The target was D-alanine-D-lactate ligase from an uncultured bacterium.

Target sequence: MDRLKVGIVFGGCSEEHPISVKSAQEVAQHLDVEKYEPFYIGITKRGAWKLCDGGPDARWENGRCRPAVLSPDRSMRGLLALEHGRYETIGLDVVLPVLHGKLGEDGAM

Starting nanobody, numbered sequentially along the chain: QVQLQESGGGLVQAGGSLRLSCAASGTTSSIISMGWYRQAPGKERELVAGIILETVPIYADSVKSRFTISRDNAKNTVYLQMNSLKPEDTAVYYCAATLRSDPSVRYWGQGTQVTVSS

Predicted complex (target, then binder):
């Protein structure tokens, strides 16, 4: 059975950015990667959305990140990531927003 | 169709403990999230605690030091250990779950009453 593709959205434009990064780190620490394939989607303090290969460490912006956006059509559940001047579409099965640092209050359930 | 059966609610004195159980049945799909919400009279239903993505525990700030969520995967059952209970914890507690087959749909139990007396 293929792994479920999970978009983990963290960071953001507010004072909660560092707490959100730590929450994403906690998800990464507990996630069973044999069952779930994580896609770490960081939002910089300036509002830029990026798909980040290195996950949510404290210096996540310095790693390999690609410009990205979630599809505004929720029925598609897709992530558009820029690669070599073209957008790659990645279908996500679940989106987990941790933007305020409180996993459950962001609709994780 | 999945069915969620809560048990373990009741009347308890402040400072006491209760353990809630929620067993899921009626599905062949994996259950990717299970947990608890609560609703007190006149208030909105709020998340209490859960296990998401099968392994990741989450807690509301108001219960984090007092409540512990755990899951028995063999029984498709989630448990909420509630310690140091306060009158403010009085509510109907609802089990909720999502399935791998359609993660966009949340299923609810019928609820169990927890009453914490002074």
């Amino acid at each position: 059975m293929d792994r479920l593709k999970v978009g983990i959205v963290f960071g953001g434009c507010s004072e909660e950015h560092p707490i959100s990064v730590k929450s994403a780190q906690e998800v990464a620490q507990h996630l069973d990667v044999e069952k779930y394939e994580p896609f770490y989607i960081g939002i910089t303090k300036r509002g830029a959305w990026k798909l980040c290969d290195g996950g949510p460490d404290a210096r996540w912006e310095n790693g390999r990140c690609r410009p990205a956006v979630l599809s505004p059509d929720r029925s598609m559940r897709g992530l558009l990531a820029l690669e070599h001047g073209r957008y790659e579409t990645i279908g996500l099965d679940v989106v987990l927003p941790v933007l305020h640092g409180k996993l459950g209050e962001d609709g994780a359930m | 169709q999945v069915q969620l059966q809560e048990s373990g609610g009741g009347l308890v004195q402040a400072g006491g403990s209760l353990r809630l159980s929620c067993a899921a049945s009626g599905t062949t799909s994996s259950i990717i999230s299970m947990g608890w919400y609560r609703q007190a009279p006149g208030k909105e239903r709020e998340l209490v605690a859960g296990i998401i993505l099968e392994t990741v525990p989450i807690y509301a700030d108001s219960v984090k030091s007092r409540f512990t969520i755990s899951r028995d995967n063999a029984k498709n059952t989630v448990y909420l250990q509630m310690n140091s209970l306060k009158p403010e914890d009085t509510a109907v507690y609802y089990c909720a779950a999502t399935l791998r087959s359609d993660p966009s749909v949340r299923y609810w139990g019928q609820g169990t009453q927890v009453t914490v007396s002074s």

All structures and binding outcomes here were computational predictions, and none was measured.

## Candidate 1

T55->Q + I58->S, both in the nanobody's CDR2, was predicted to bind far more weakly than the starting design, our first template. T55 had hydrogen-bonded to the backbone of target H30, while I58 lay against target L103 and M109. Glutamine may have been too long for that bond, and serine offered little hydrophobic surface. No reliable pose emerged, so the template stayed.

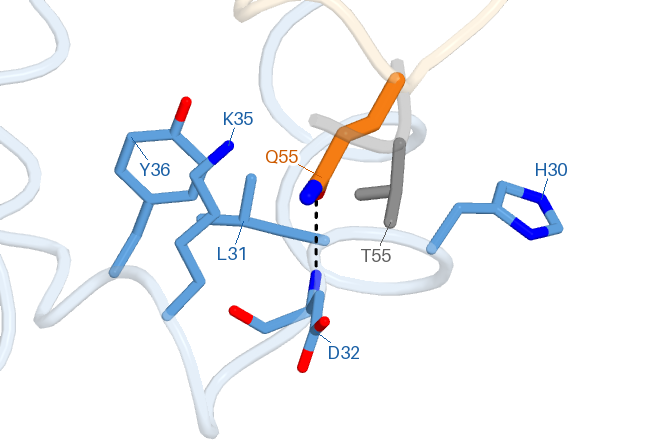
T55->Q near target H30, L31 and D32, with the old side chain gray, the new one orange and target residues blue. Each close-up shows one of several predicted models, with close polar atoms joined by dashes; the text goes by what most predictions agree on, which may be fewer bonds.

## Candidate 2

I32->Y + L53->V made binding much less likely, by the model. In CDR1, I32 had rested on target L4, and in CDR2, L53 had nestled among target V6, L31 and Y36. Valine might have fallen short of that hydrophobic cluster, or tyrosine might have crowded its edge, but the complex was too uncertain to say.

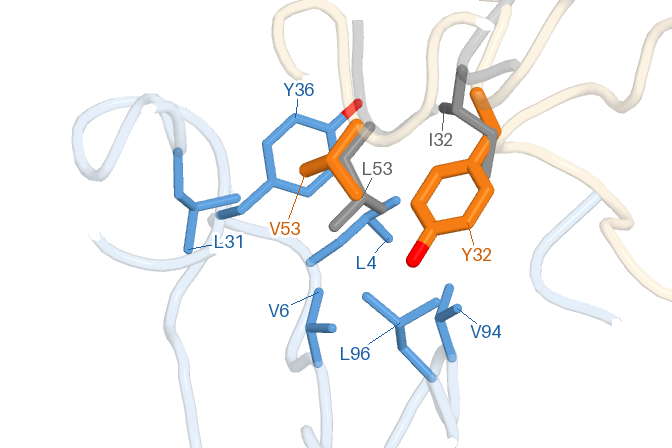
I32->Y + L53->V, laid onto the template's pose, near target L4, V6, L31 and Y36.

## Candidate 3

With I51->E + R106->Y, predicted binding was again far weaker. R106, in CDR3, had touched target M109 and hydrogen-bonded to its backbone, an arrangement tyrosine would struggle to copy. I51 had no consistent target contact, though a charge at this usually inward-facing position could have unsettled CDR2. The model found no convincing placement.

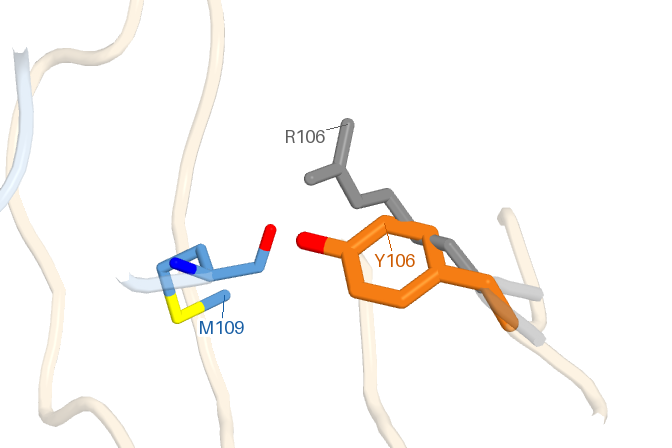
R106->Y, laid onto the template's pose, beside target M109.

## Candidate 4

G50->D + E54->H left the nanobody much less likely to bind, by the model, and without a dependable pose. E54 had formed a salt bridge with target K35 and both hydrogen-bonded to and leaned on target Y36. Histidine lacked the negative charge for that bridge. G50 had only grazed target M109, but aspartate added bulk and charge where there had been no side chain.

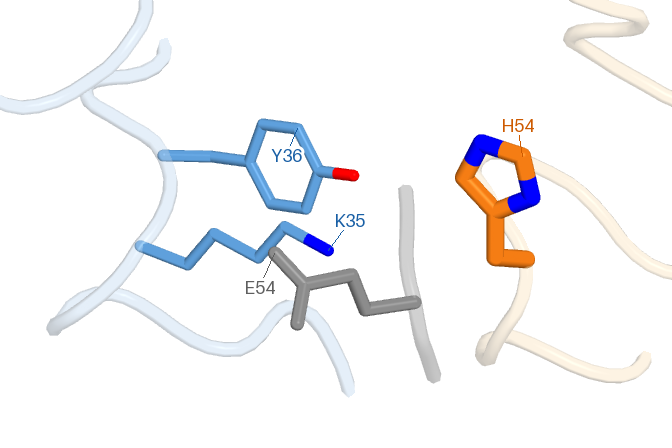
E54->H beside target K35 and Y36.

## Candidate 5

M34->R + P103->V was predicted to bind far more weakly. The nanobody's M34 had only brushed target M109, and its P103 had sat against target V94. Position 34 normally points into the nanobody core, so arginine may have disturbed the fold. Without a trustworthy pose, the two effects could not be separated.

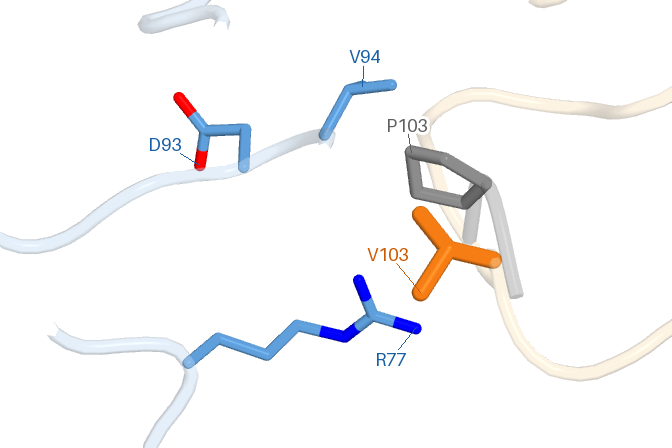
P103->V, laid onto the template's pose, near target R77, D93 and V94.

## Candidate 6

For I32->E + S104->T, the modelled chance of binding fell sharply, and no clear pose remained. Glutamate put a charge where isoleucine had met the hydrophobic target L4, plausibly a poor exchange. The CDR3 substitution was milder, adding a methyl group to a serine that had scarcely reached target R77.

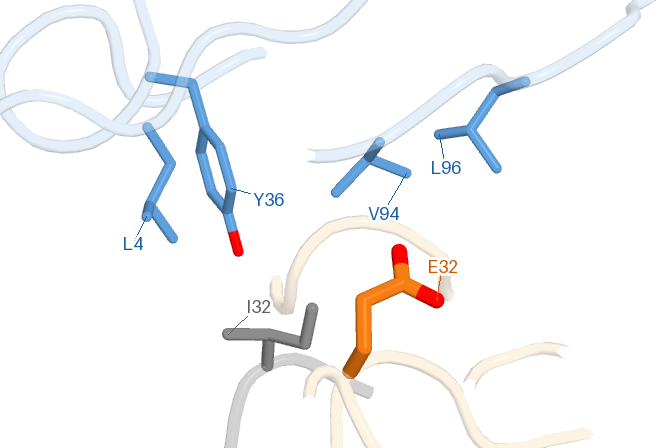
I32->E near target L4, Y36, V94 and L96.

## Candidate 7

E54->G + P103->S also gave much weaker predicted binding. Glycine removed the side chain that had engaged target K35 and Y36, while serine replaced the proline ring against target V94 with a small polar group. Both could also have loosened their loops, which may explain why the model could not settle on a complex.

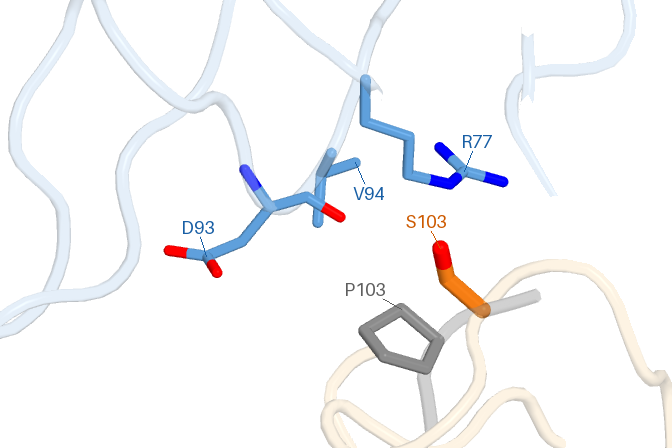
P103->S, laid onto the template's pose, near target R77, D93 and V94.

## Candidate 8

By the model, R100->S + S104->T was far less likely to bind. R100 had stretched from CDR3 along target M1 and L4 and hydrogen-bonded to the backbone of target D2. Serine probably lacked that reach, though no reliable pose showed it. S104->T had now appeared in two poor candidates, so it could not be cleared either.

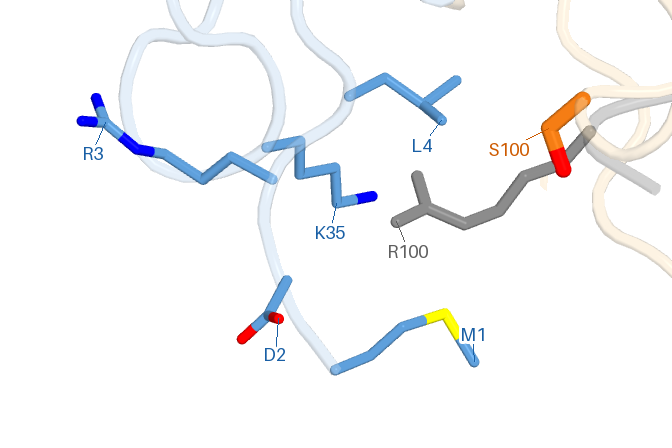
R100->S, laid onto the template's pose, near target M1, D2 and L4.

## Candidate 9

Predicted binding weakened greatly with E54->W + V56->Q, and the placement became uncertain. Tryptophan, like histidine and glycine before it, could not supply a salt bridge to target K35. V56 had fitted against V27 and H30 on a target helix, a surface that probably suited compact, nonpolar valine better than glutamine.

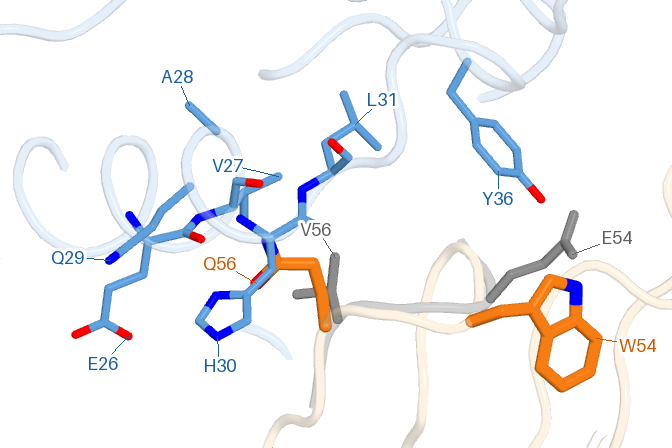
E54->W + V56->Q, laid onto the template's pose, near target V27, H30 and Y36.

## Candidate 10

S33->A + P103->V was predicted to bind more tightly and became the template. In CDR1, serine's faint contact with target M109 disappeared with alanine. V103 only skimmed target V94 and V95, so the substituted side chains did not themselves explain the gain.

The pose shifted, however. The nanobody's L53 now reached target L96, and its R100 reached target V94. Meanwhile I52 left target A108, I58 left target M109, and R100 lost its bond to target D2. The new seating may have been what helped. Since P103->V was tolerated here, M34->R became the likelier problem in candidate 5.

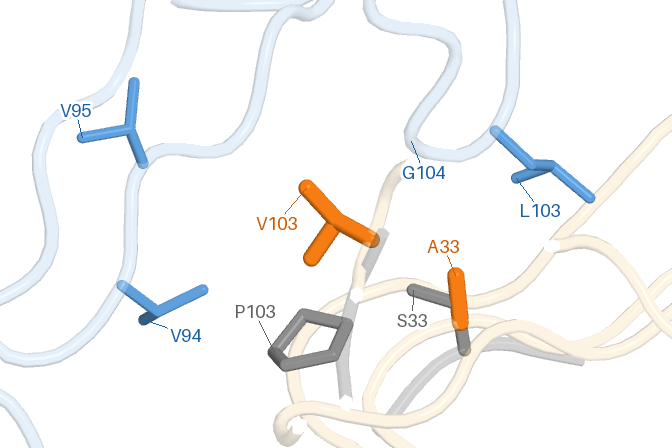
S33->A + P103->V, with the old binder laid onto the new pose, near target V94, V95, L103 and G104.

## Candidate 11

T55->R + I58->T was predicted to bind far more weakly than the new template. R55 lay against target D32 and formed a salt bridge with it, in place of threonine's bond to the H30 backbone. Position 58 went from grazing target S23 to grazing target G101. The new bridge evidently did not compensate, perhaps for the lost backbone bond or for the smaller, more polar residue at 58.

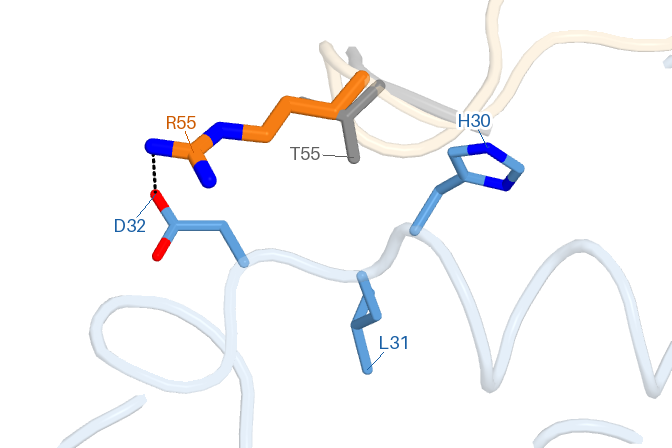
T55->R near target H30, L31 and D32.

## Candidate 12

P57->T + R106->I made binding much less likely, by the model, with no credible pose. P57 had rested against target H30, and its rigid ring may also have shaped CDR2. R106 by now made only glancing contact with target G104 and E105, although isoleucine gave up a positive charge near that acidic residue.

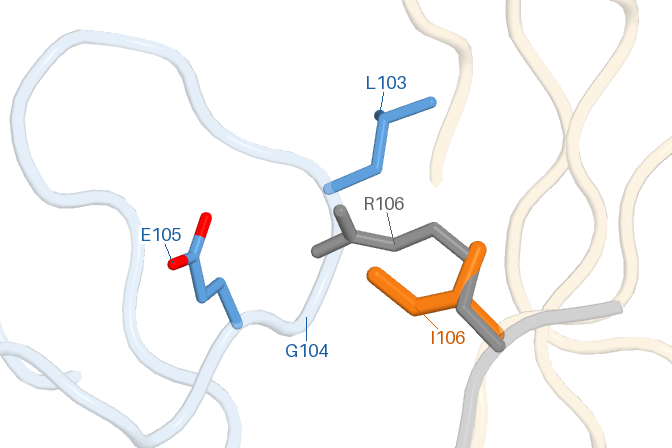
R106->I, laid onto the template's pose, near target L103, G104 and E105.

## Candidate 13

I58->L + R106->K gave tighter predicted binding and was carried forward as the template. Where isoleucine had hardly reached target S23, leucine settled against S23 and E26, presumably because branching farther from the backbone suited that helix. K106 kept the positive charge and only brushed target G107. Elsewhere, the nanobody's I32 gained contact with target Y36. The contacts pointed toward leucine, but neither substitution was tested alone.

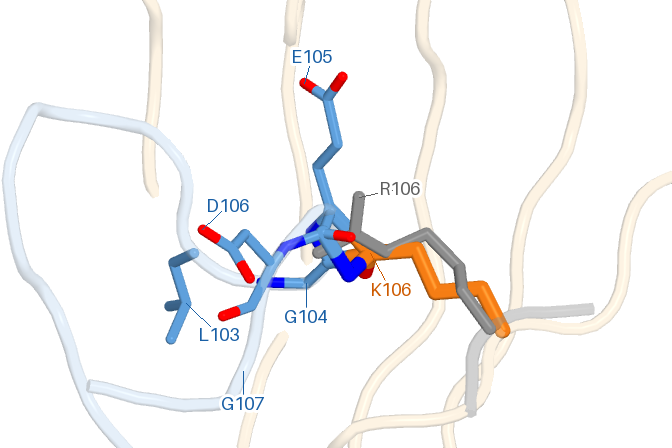
R106->K near target G104, E105, D106 and G107.

## Candidate 14

L58->I + V103->P, restoring two starting residues, was predicted to bind more weakly. Position 58 left target S23 and E26 and returned to target L103 and M109. Valine's light contacts with target V94, V95, L96 and G107 gave way to a proline with no steady partner. The nanobody's I32 also lost target Y36, and its L53 lost target V6. This supported L58 and V103 as a pair, and the template kept both.

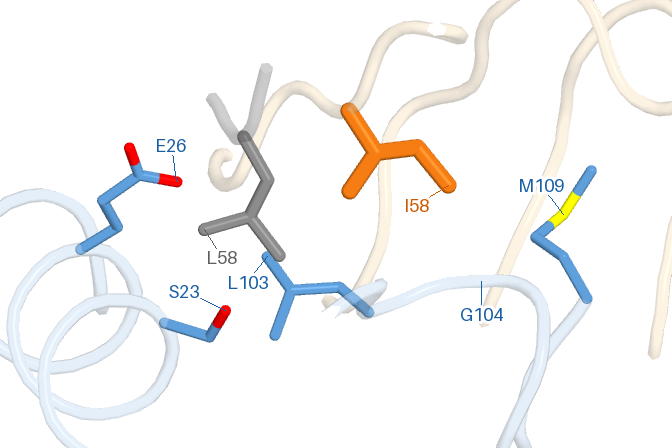
L58->I near target S23, E26, L103 and M109.

## Candidate 15

With T55->H + P57->H, the nanobody was far less likely to bind, by the model. Both original residues had engaged target H30, threonine through its backbone bond and proline through close packing. Two bulky rings may have crowded that end of the helix, though the pose was too doubtful to confirm it.

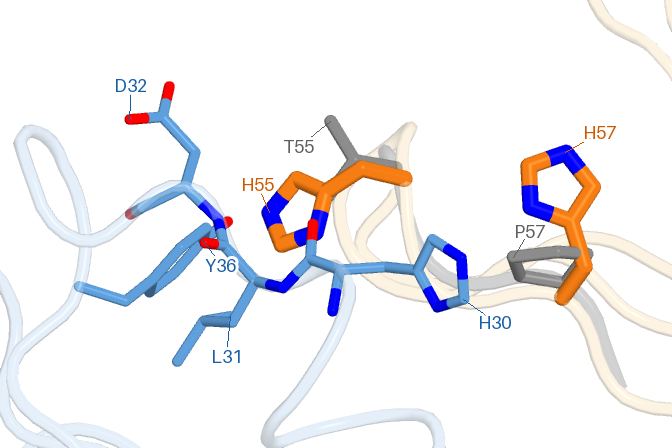
T55->H + P57->H, laid onto the template's pose, near target H30, L31, D32 and Y36.

## Candidate 16

V56->S + S104->M weakened predicted binding severely and yielded no reliable complex. The nanobody's V56 had been tucked against target E26, V27 and H30, whereas its S104 had no lasting partner. Losing valine's nonpolar surface was the simpler explanation, and it also fitted the earlier glutamine result.

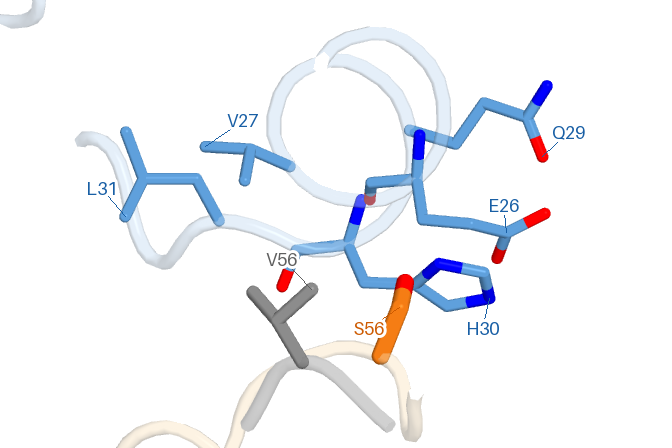
V56->S, laid onto the template's pose, near target E26, V27 and H30.

## Candidate 17

I52->L + E54->Y was predicted to bind far more weakly, again without a settled pose. I52 had only lightly touched target V27 and V98, and leucine preserved its chemistry. Tyrosine, however, removed the negative charge facing target K35. Every replacement of E54 had fared badly, although always alongside another substitution.

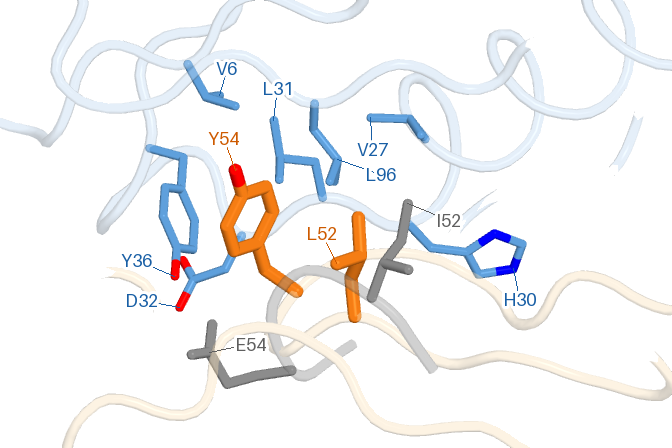
I52->L + E54->Y, laid onto the template's pose, near target V27, H30, L31 and Y36.

## What the predictions favored

The best design was candidate 13, carrying S33->A + I58->L + P103->V + R106->K. It was predicted to bind far more tightly than the start, with moderate confidence in its interface.

Final sequence: QVQLQESGGGLVQAGGSLRLSCAASGTTSSIIAMGWYRQAPGKERELVAGIILETVPLYADSVKSRFTISRDNAKNTVYLQMNSLKPEDTAVYYCAATLRSDVSVKYWGQGTQVTVSS

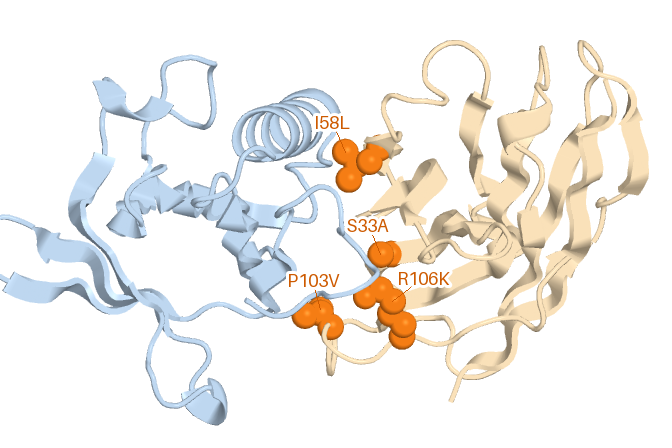
The final complex, with the target pale blue, the nanobody pale orange and the side chains that differ from the start as orange spheres.

CDR2 carried most of the modelled interface. The predictions favored leucine at 53, among target V6, L31, Y36 and L96, and glutamate at 54, paired with target K35 and Y36. Along the target helix, they favored threonine at 55 for the H30 backbone bond, compact nonpolar valine and proline at 56 and 57 around H30, and leucine at 58 against S23 and E26.

In support, hydrophobic I32 met target Y36, the long side chain of R100 lay on target L4 and V94, and the backbone of S101 hydrogen-bonded to target R77. A33, V103 and a positively charged K106 accompanied the gains while making little direct contact.

Because substitutions came in pairs, the cautions remained inferences. The predictions argued against removing the charge at 54, shortening 53 or 100, enlarging 55 or 57, placing polar residues at 56 or 58, and introducing charge at 32, 34, 50 or 51. Overall, they favored an intact CDR2 anchor with modest changes of shape around it.